Researcher: The target is an archaeal NAD kinase, or possibly one domain of it: MQIGIVPRFDSQEALDLTEKIINQFPAEEFVVDSTSGEKLGENGFPIENMDVDSLITIGGDGTVLYTLQKSEGTPILGINMGGRGFLADVKPSEAIKAVKKLSKNELKLIERERLNVKISGEHLADALNEGVVRSEEPSRVLSFRILIDGEEIERTKGDGLIVATPTGSTAYAMAAGGPIVDPAVEAFVAVPLSTHRPKTMPLVYPMSSTFEVELLESDRKADVTVDGQVTGKADQGKIIQFKKSKNSAKFFEWKGKFYKKIREKL

The starting binder is a nanobody: EVQLVESGGGLVQAGGSLRLSCAASGFTVSKNYMGWYRQAPGKQRVVVASITTSGRTRYPDSVKGRFTISRDNAKNTVYLQMNSLKPEDTAVYYCAKGRGFRLSEYHWGQGTQVTVSS

In silico complex, binder last:
């Protein structure tokens, strides 16, 4: 089996665990990312060029999101190095046990829907957690309208908007006041960021719908950020489109069910 | 016995091109993972290109678009075409037969020097 490892490269603990895993599974073939290979004095390749059966991330949810932007379709086992993680929930003390089960194909795969994000027809990235539309300048509000399936439903002013998947409902969207959504629910969540004139509320809408945001004022620009990893820019007249992606994310399930994670991590 | 003999190195000005060759014996290049690696003075040996048995190629970002690995199965030879060379490409270039994480498990050639002057 070929297994890719993507440790958080600025963490010596993650690099040390990487070597420990490789040493304890000599029958498996490991590929690490280019930066980690260099730091370890060994071979490495860009994540998008690894061509592996499975990926292991060692870090937190941020490392999972980073890896996912470069490795669509390859299942991920997330090992957490000490934060609260919904995507990386294998503890360091459990890492060897989890990799053993991975190498024996004993871990169940789960899929998570993603959000395709486009700016004026040009694909920006797919979100596992969320796309965020925010004022480029913190002191300035955006004026924008929202369309669902071509029908305008709101016009408002504010700092911006979060569009989240069920997976992302426990991330930035939750902190901004949105509901927690069970991943079995086929819906997305739109969460306003400090809107007024009028004040607007979080909206849950079908995954089958196309959600669009249009900027209305010429002297205001927005940053569009996907999973905190990829950023594009939009100005007046640009349409930011959110749609169910054709490309889901695949994860190896480790011990915890969704509601157990809610109890323990929130 | 597995042998790898690199050739084609030399001195070239920035922006120039070189083609390295790796003549292999004792095994079939098309049935093995092959790669080019480089080691600059005081630096670690790092991959610059690899080719799988199916012919899929891999490159680090530092050389992607400038370097091309290829093979000639009839001559049992692997090539590295290096274009748009930069002074930071100056290194000893090694051909290798090997797969996976640990470079010490690979079979290595003796290397060929490439020097890019500014």
């Amino acid at each position: 089996m070929q297994i890719g490892i993507v440790p958080r490269f600025d963490s010596q603990e993650a690099l040390d665990l990487t070597e420990k895993i490789i040493n304890q599974f000599p029958a498996e073939e490991f590929v690490v990312d280019s930066t980690s290979g260099e730091k370890l004095g060994e071979n490495g390749f860009p994540i998008e060029n690894m061509d592996v059966d499975s990926l292991i991330t060692i870090g937190g949810d941020g490392t999972v999101l980073y890896t996912l932007q470069k490795s669509e379709g390859t299942p991920i086992l997330g090992i957490n190095m000490g934060g609260r993680g919904f995507l990386a929930d294998v503890k360091p003390s459990e890492a060897i046990k989890a990799v053993k089960k991975l190498s024996k194909n004993e871990l169940k795969l789960i899929e998570r829907e993603r959000l395709n994000v486009k700016i004026s027809g040009e694909h920006l990235a797919d979100a596992l957690n969320e796309g965020v539309v925010r004022s480029e300048e913190p002191s300035r509000v955006l004026s924008f309208r929202i369309l669902i399936d071509g029908e305008e439903i709101e016009r408002t002013k504010g700092d911006g908007l979060i569009v989240a998947t069920p997976t992302g409902s426990t991330a930035y969207a939750m902190a901004a006041g949105g509901p927690i959504v069970d991943p079995a629910v086929e819906a997305f969540v739109a969460v306003p960021l400090s809107t007024h004139r009028p004040k607007t509320m979080p909206l849950v809408y079908p995954m089958s719908s196309t959600f669009e945001v249009e900027l209305l004022e010429s002297d205001r620009k927005a940053d569009v950020t996907v999973d905190g990893q990829v950023t594009g820019k939009a100005d007046q007249g640009k349409i930011i489109q959110f749609k169910k992606s054709k490309n889901s994310a695949k994860f190896f399930e480790w011990k915890g069910k969704f509601y157990k994670k809610i109890r323990e991590k929130l | 016995e597995v042998q790898l003999v690199e050739s084609g190195g030399g001195l070239v000005q920035a922006g120039g091109s070189l083609r390295l060759s790796c003549a292999a014996s004792g095994f079939t290049v098309s049935k093995n993972y092959m790669g080019w690696y480089r080691q600059a003075p005081g630096k670690q040996r790092v991959v610059v290109a690899s080719i799988t048995t199916s012919g899929r190629t891999r490159y680090p970002d530092s050389v992607k678009g400038r370097f091309t690995i290829s093979r000639d199965n009839a001559k049992n030879t692997v090539y590295l075409q290096m274009n748009s060379l930069k002074p930071e490409d100056t290194a000893v270039y090694y051909c290798a037969k090997g797969r996976g994480f640990r470079l010490s498990e690979y079979h290595w050639g003796q290397g060929t020097q490439v020097t890019v002057s500014s």

Where do they meet?

Modeller: The site covers the target's helical residues Glu19, Ile22 and Asn23, the strand from Glu29 to Val32, and the loop from Gly41 to Val52. The binder's CDR3 reaches the helix and the loop's beginning, while CDR2 lies near its far end. Numbering is sequential along each chain. All structures and outcomes here are computed, with no experimental test behind them.

Researcher: What does the first step, S50V/R58K/L103E, do?

Modeller: It ranks far worse, with no reliable binding geometry. In the starting binder, CDR2's Ser50 grazes target Phe45, while Arg58 rests against that ring and hydrogen-bonds to the target's Met50 backbone. CDR3's Leu103 lies against target Glu42, so a glutamate there might be repelled, but the changes cannot be separated.

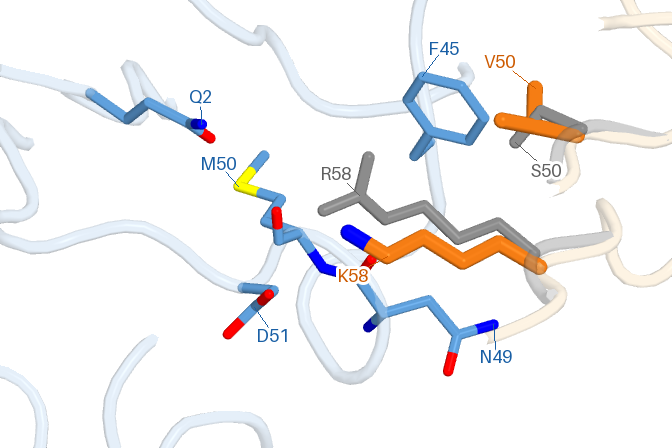
R58K and S50V near target Phe45 and Met50, with old side chains gray, new ones orange and target residues blue. Throughout, dashed lines are the polar contacts of just the one model drawn; only those that persist from model to model count as bonds in the text.

Researcher: And R58Y/R99V/Y106N?

Modeller: The predicted effect is negative. Besides replacing binder Arg58, this alters CDR3's Arg99 and Tyr106, which only brush target Glu29 and Asn43, respectively. The variant has no dependable placement to explain the result, and the starting design remains the parent sequence.

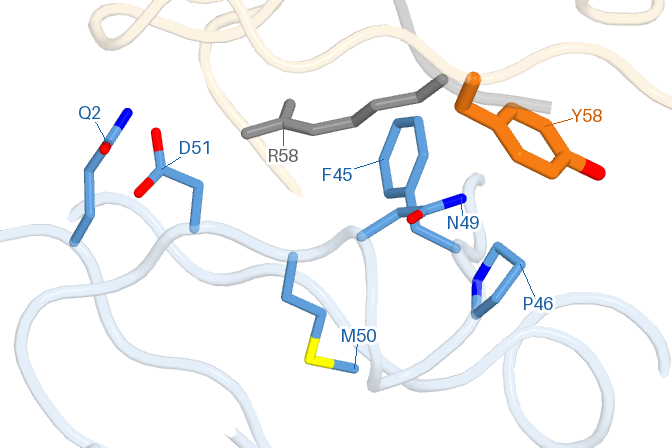
R58Y with target Phe45, Pro46 and Met50.

Researcher: What about R58P alone?

Modeller: The modelled interface improves, and this becomes the parent sequence. Proline gives up the hydrogen bond to target Met50 and settles against target Pro46 and Asn49. The binder shifts: its Tyr33 gains contacts with target Phe45 and Asp51, and its Arg56 bonds to the target's Glu48 backbone. Binder Asp61 moves away from the like-charged Glu48, although binder Val47 and Tyr59 lose contacts. The compact, rigid proline may help by letting the binder seat differently.

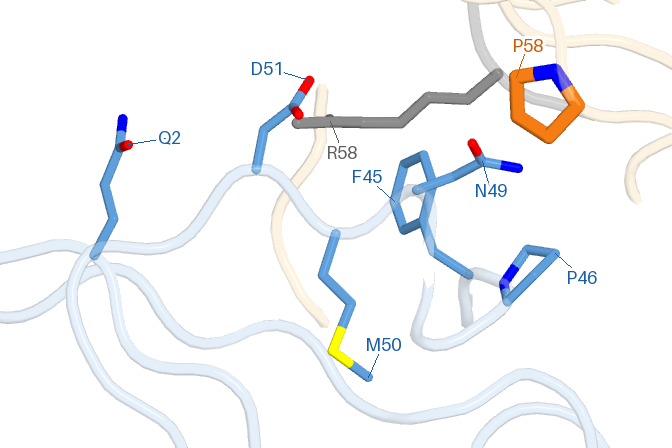
R58P with target Phe45, Pro46 and Asn49.

Researcher: How does R56K compare?

Modeller: It ranks about the same and is not kept. In CDR2, Arg56 forms a salt bridge with target Asp51 and bonds to the Glu48 backbone, whereas lysine only skims target Glu48 and Asn49. Those arginine contacts seem dispensable here.

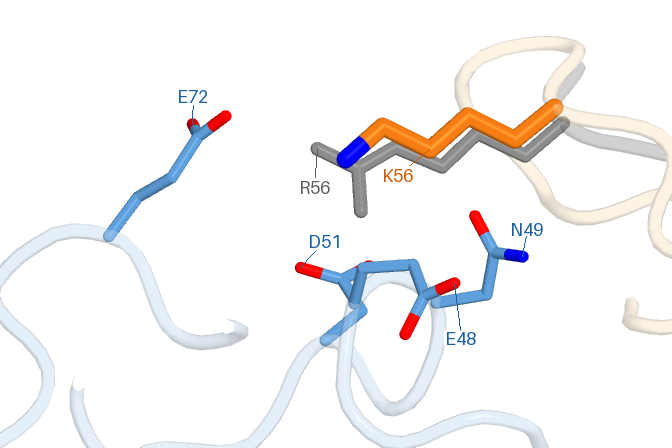
R56K with target Glu48, Asn49 and Asp51.

Researcher: What happens with T52N/G98L/R99V?

Modeller: The predicted effect is strongly negative, and no convincing complex emerges. Binder Thr52 and Gly98 have little contact to lose, but Arg99 is now extensively engaged. It pairs with target Glu29, lies against Phe45, and hydrogen-bonds to Gln2 and the backbones of Met50 and Asp51. A short, nonpolar valine cannot reproduce that network, which is a plausible cause, though not an isolated one.

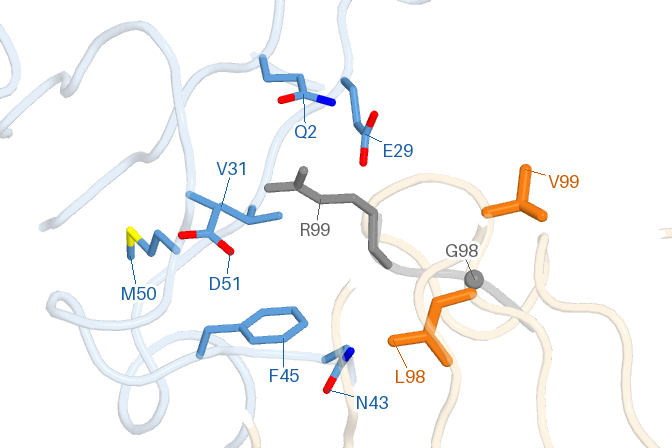
R99V and G98L with target Gln2, Glu29, Phe45 and Asp51.

Researcher: And R102E?

Modeller: It ranks far worse, with no trustworthy pose. CDR3's Arg102 forms salt bridges with target Glu19 and Glu42 and a hydrogen bond with Asn23. Reversing its charge presumably turns attraction to this acidic patch into repulsion.

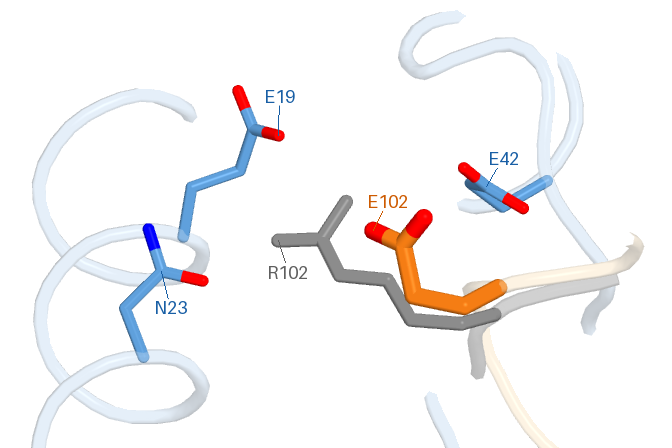
R102E with target Glu19, Asn23 and Glu42.

Researcher: What comes of R99K/R102F/L103Y?

Modeller: The modelled interface deteriorates sharply, leaving the binder's placement uncertain. Lysine keeps the charge of binder Arg99 but lacks its branched hydrogen-bonding group. Phenylalanine cannot make Arg102's salt bridges, and tyrosine adds bulk where Leu103 meets target Glu42 and Asn43. Any of these could contribute.

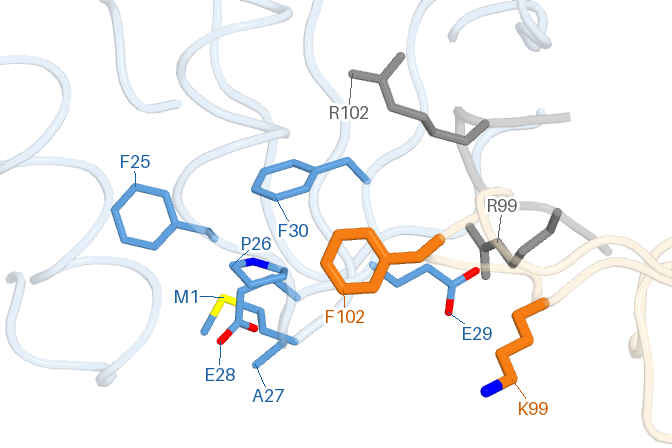
R99K and R102F with target Phe25, Glu28, Glu29 and Phe30.

Researcher: How about T53S/R56K/Y106L?

Modeller: This step ranks better and becomes the parent sequence. Binder position 53 has no steady contact either way, Lys56 keeps the salt bridge to target Asp51 but not the bond to Glu48, and Leu106 largely gives up tyrosine's hold on target Asn43. Meanwhile, framework residues Tyr37, Gln44 and Val47 gain packing against target Asn43, Gly41 and Phe45, respectively, while binder Tyr33 and Pro58 lose some contacts. Closer framework packing may explain the gain. R56K alone is neutral, and no single change can be credited.

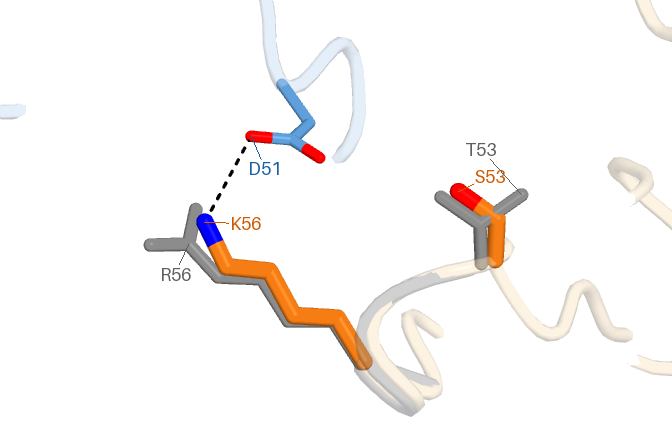
R56K and T53S with target Asp51.

Researcher: What does Y59K/R99Y/G100S do?

Modeller: Its predicted effect is strongly negative. The binder's new Tyr99 packs broadly, including against target Val31, Phe45 and Val52, but loses the Glu29 salt bridge and most of arginine's hydrogen bonds. Binder Lys59 loses the backbone bond to target Asn49, while Ser100 preserves the one to target Asn43. Extra packing seems a poor substitute for the polar network, though the changes are confounded.

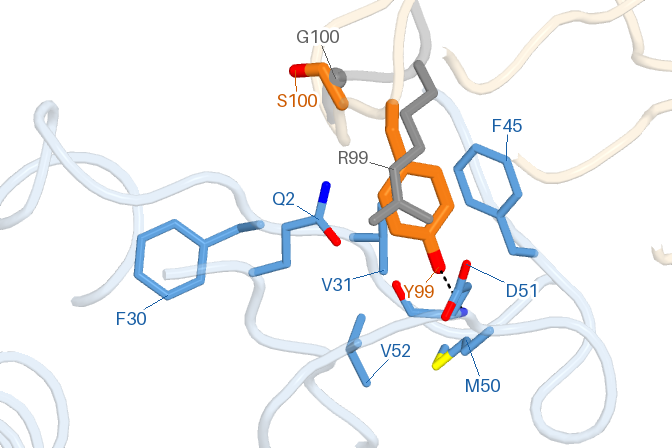
R99Y and G100S with target Val31, Phe45 and Val52.

Researcher: And L103F?

Modeller: The modelled interface deteriorates greatly. Phenylalanine retains the backbone hydrogen bond to target Glu42 but loses leucine's packing against Glu42 and Asn43. The binder shifts, gaining bonds to target Glu29 while its Arg99 lets go of target Gln2. The rigid ring probably fits this spot less well than a branched aliphatic chain.

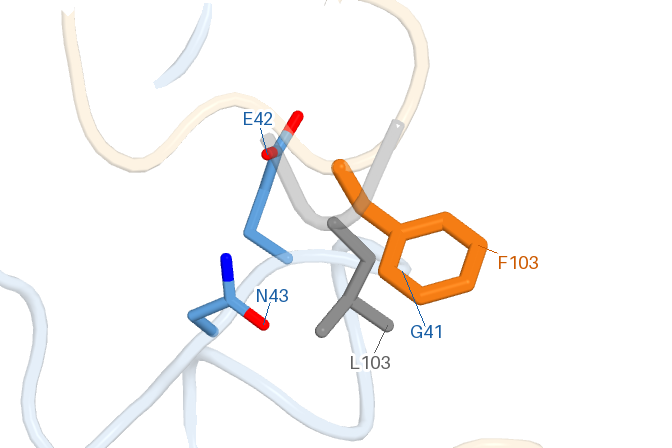
L103F with target Gly41, Glu42 and Asn43.

Researcher: Where does Y33N/S50T/G100F rank?

Modeller: Far worse than the parent sequence. CDR1 position 33 switches its hydrogen bond from target Gln2 to Glu29, binder Thr50 presses against target Phe45, and binder Phe100 adds contacts with Glu29. However, the pose moves, binder Gln44 and Pro58 lose packing, and Lys56 trades its salt bridge from target Asp51 to Asp53. These mixed gains and losses do not clearly explain so large a drop.

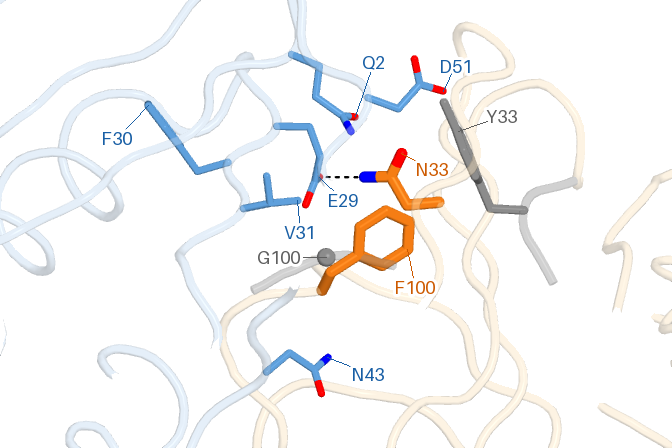
G100F and Y33N with target Gln2, Glu29 and Asn43.

Researcher: What about R102N?

Modeller: The predicted effect is strongly negative, without a credible docked arrangement. Asparagine can hydrogen-bond, but lacks arginine's reach and charge for bridging target Glu19 and Glu42. Polarity alone appears insufficient.

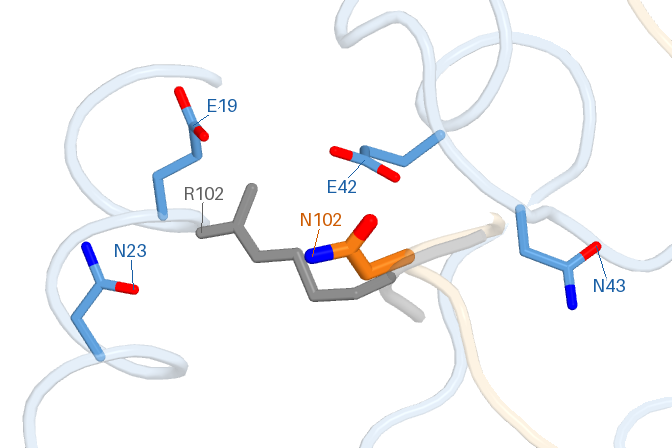
R102N with target Glu19, Asn23 and Glu42.

Researcher: And R102T?

Modeller: It too ranks far worse and finds no settled pose. Threonine is short and neutral, so it cannot pair with the target's glutamates. Together with the asparagine result, this suggests that losing arginine is costly even without introducing repulsion.

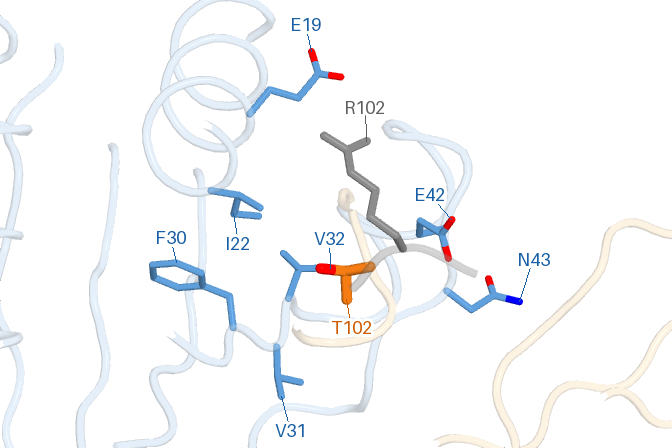
R102T with target Glu19, Ile22 and Glu42.

Researcher: How does Y59L fare?

Modeller: The modelled interface deteriorates. This CDR2 position still bonds to target Asn49 through its backbone, but the binder moves. Its Tyr33 and Val47 gain contacts, while Lys56 loses the salt bridge to target Asp51, and binder Gln44 and Pro58 lose packing. Tyrosine may support the pose indirectly, since its own target contact does not explain the result.

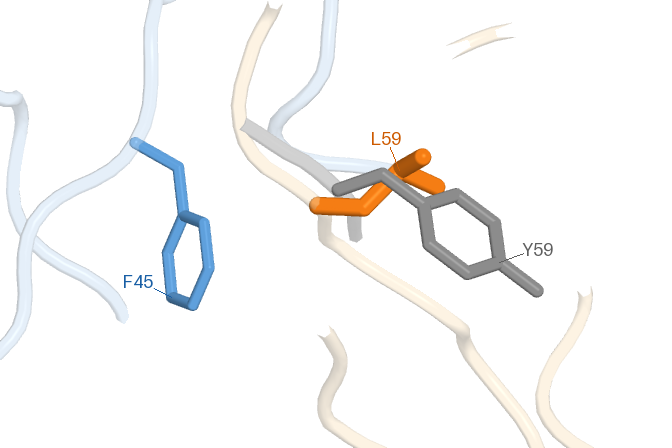
Y59L with target Phe45.

Researcher: What follows from F101M?

Modeller: It ranks far worse. CDR3's Phe101 nestles among target Ile22, Val32, Leu40 and Glu42, with its backbone bonded to those of target Phe30 and Asn43. Methionine instead lies against target Val31 and Phe45 in a shifted pose, without those bonds. The aromatic ring likely fills the largely hydrophobic patch and holds the CDR3 backbone in register, as a flexible chain may not.

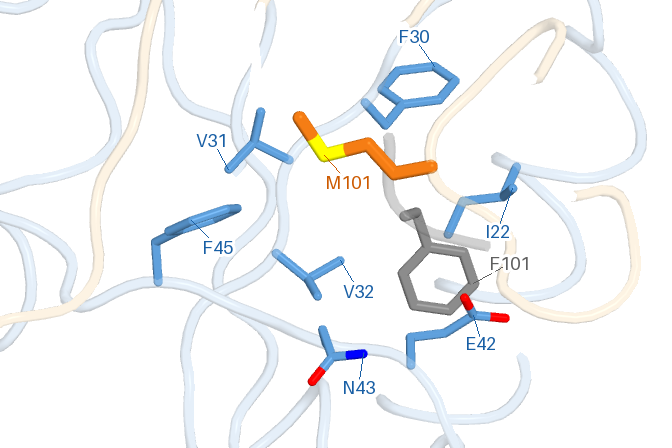
F101M with target Ile22, Val31, Val32 and Phe45.

Researcher: And Y59N/F101H/R102H?

Modeller: The predicted effect is strongly negative, and the binding geometry is unresolved. Histidine is more polar than binder Phe101 and, being mostly uncharged, is an unlikely replacement for Arg102 between the target's glutamates. Other substitutions at each of these positions rank worse individually, so all may contribute.

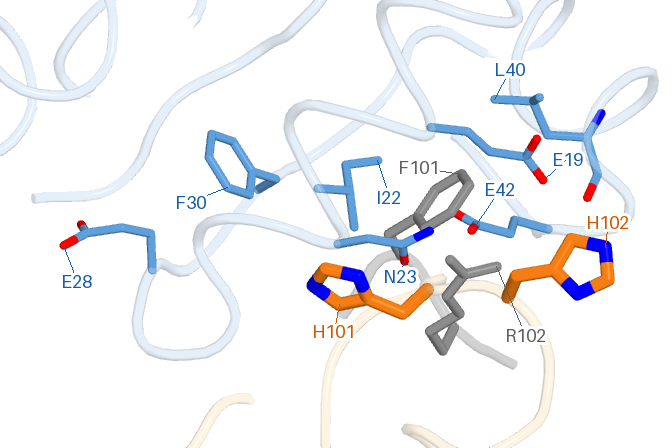
F101H and R102H with target Glu19, Ile22, Leu40 and Glu42.

Researcher: What does R99M/F101H/L103T give?

Modeller: The modelled interface deteriorates severely. In a shifted pose, binder Met99 touches target Glu29 and Phe30 without arginine's polar network. Binder His101 keeps target Ile22 and Glu42 but loses Val32 and Leu40, and Thr103 merely grazes target Gly41. CDR3's grip seems to loosen in several places at once.

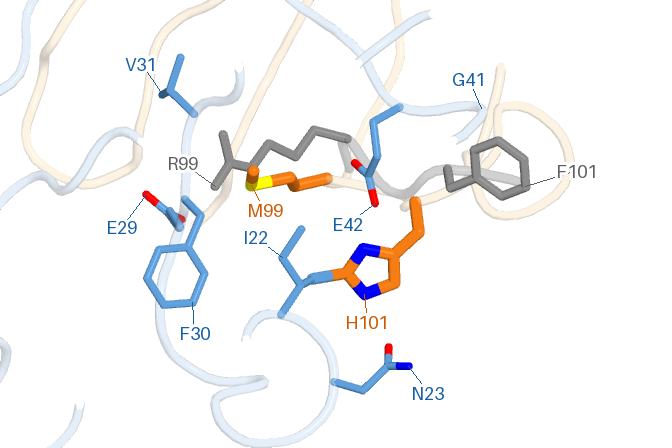
R99M and F101H with target Ile22, Glu29, Phe30 and Glu42.

Researcher: Which design ranks best overall?

Modeller: The one carrying T53S/R56K/R58P/Y106L. It ranks far better than the start and has a confidently predicted interface: EVQLVESGGGLVQAGGSLRLSCAASGFTVSKNYMGWYRQAPGKQRVVVASITSSGKTPYPDSVKGRFTISRDNAKNTVYLQMNSLKPEDTAVYYCAKGRGFRLSELHWGQGTQVTVSS

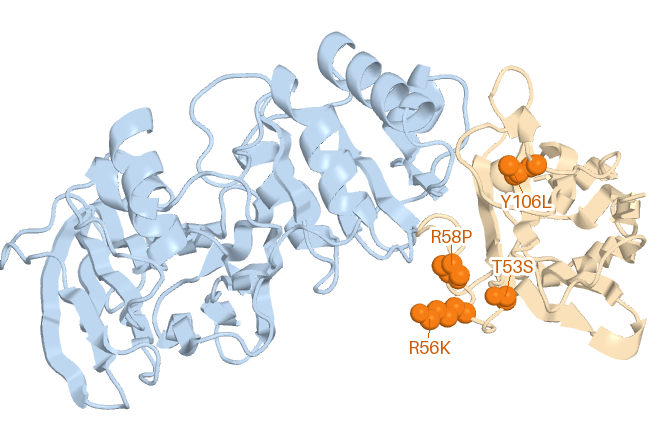
The whole final complex, with the target pale blue, the binder pale orange and side chains that differ from the start as orange spheres.

Researcher: So what does this target want from a binder?

Modeller: The predictions favor an interface carried by CDR3. Arginine at 99 pairs with target Glu29 and bonds to Gln2 and the loop backbone, and arginine at 102 bridges target Glu19 and Glu42. Phenylalanine at 101 covers target Ile22, Val32 and Leu40, while leucine at 103 fits against target Glu42 and Asn43.

Around that core, they favor proline at binder position 58, tyrosine at 59, and framework packing by Tyr37, Gln44 and Val47. Either lysine or arginine suits position 56, facing target Asp51. They argue against neutral or acidic residues at 102, methionine at 101 and an aromatic ring at 103. Replacing binder Arg99 also looks unfavorable, although that evidence comes only from combined changes.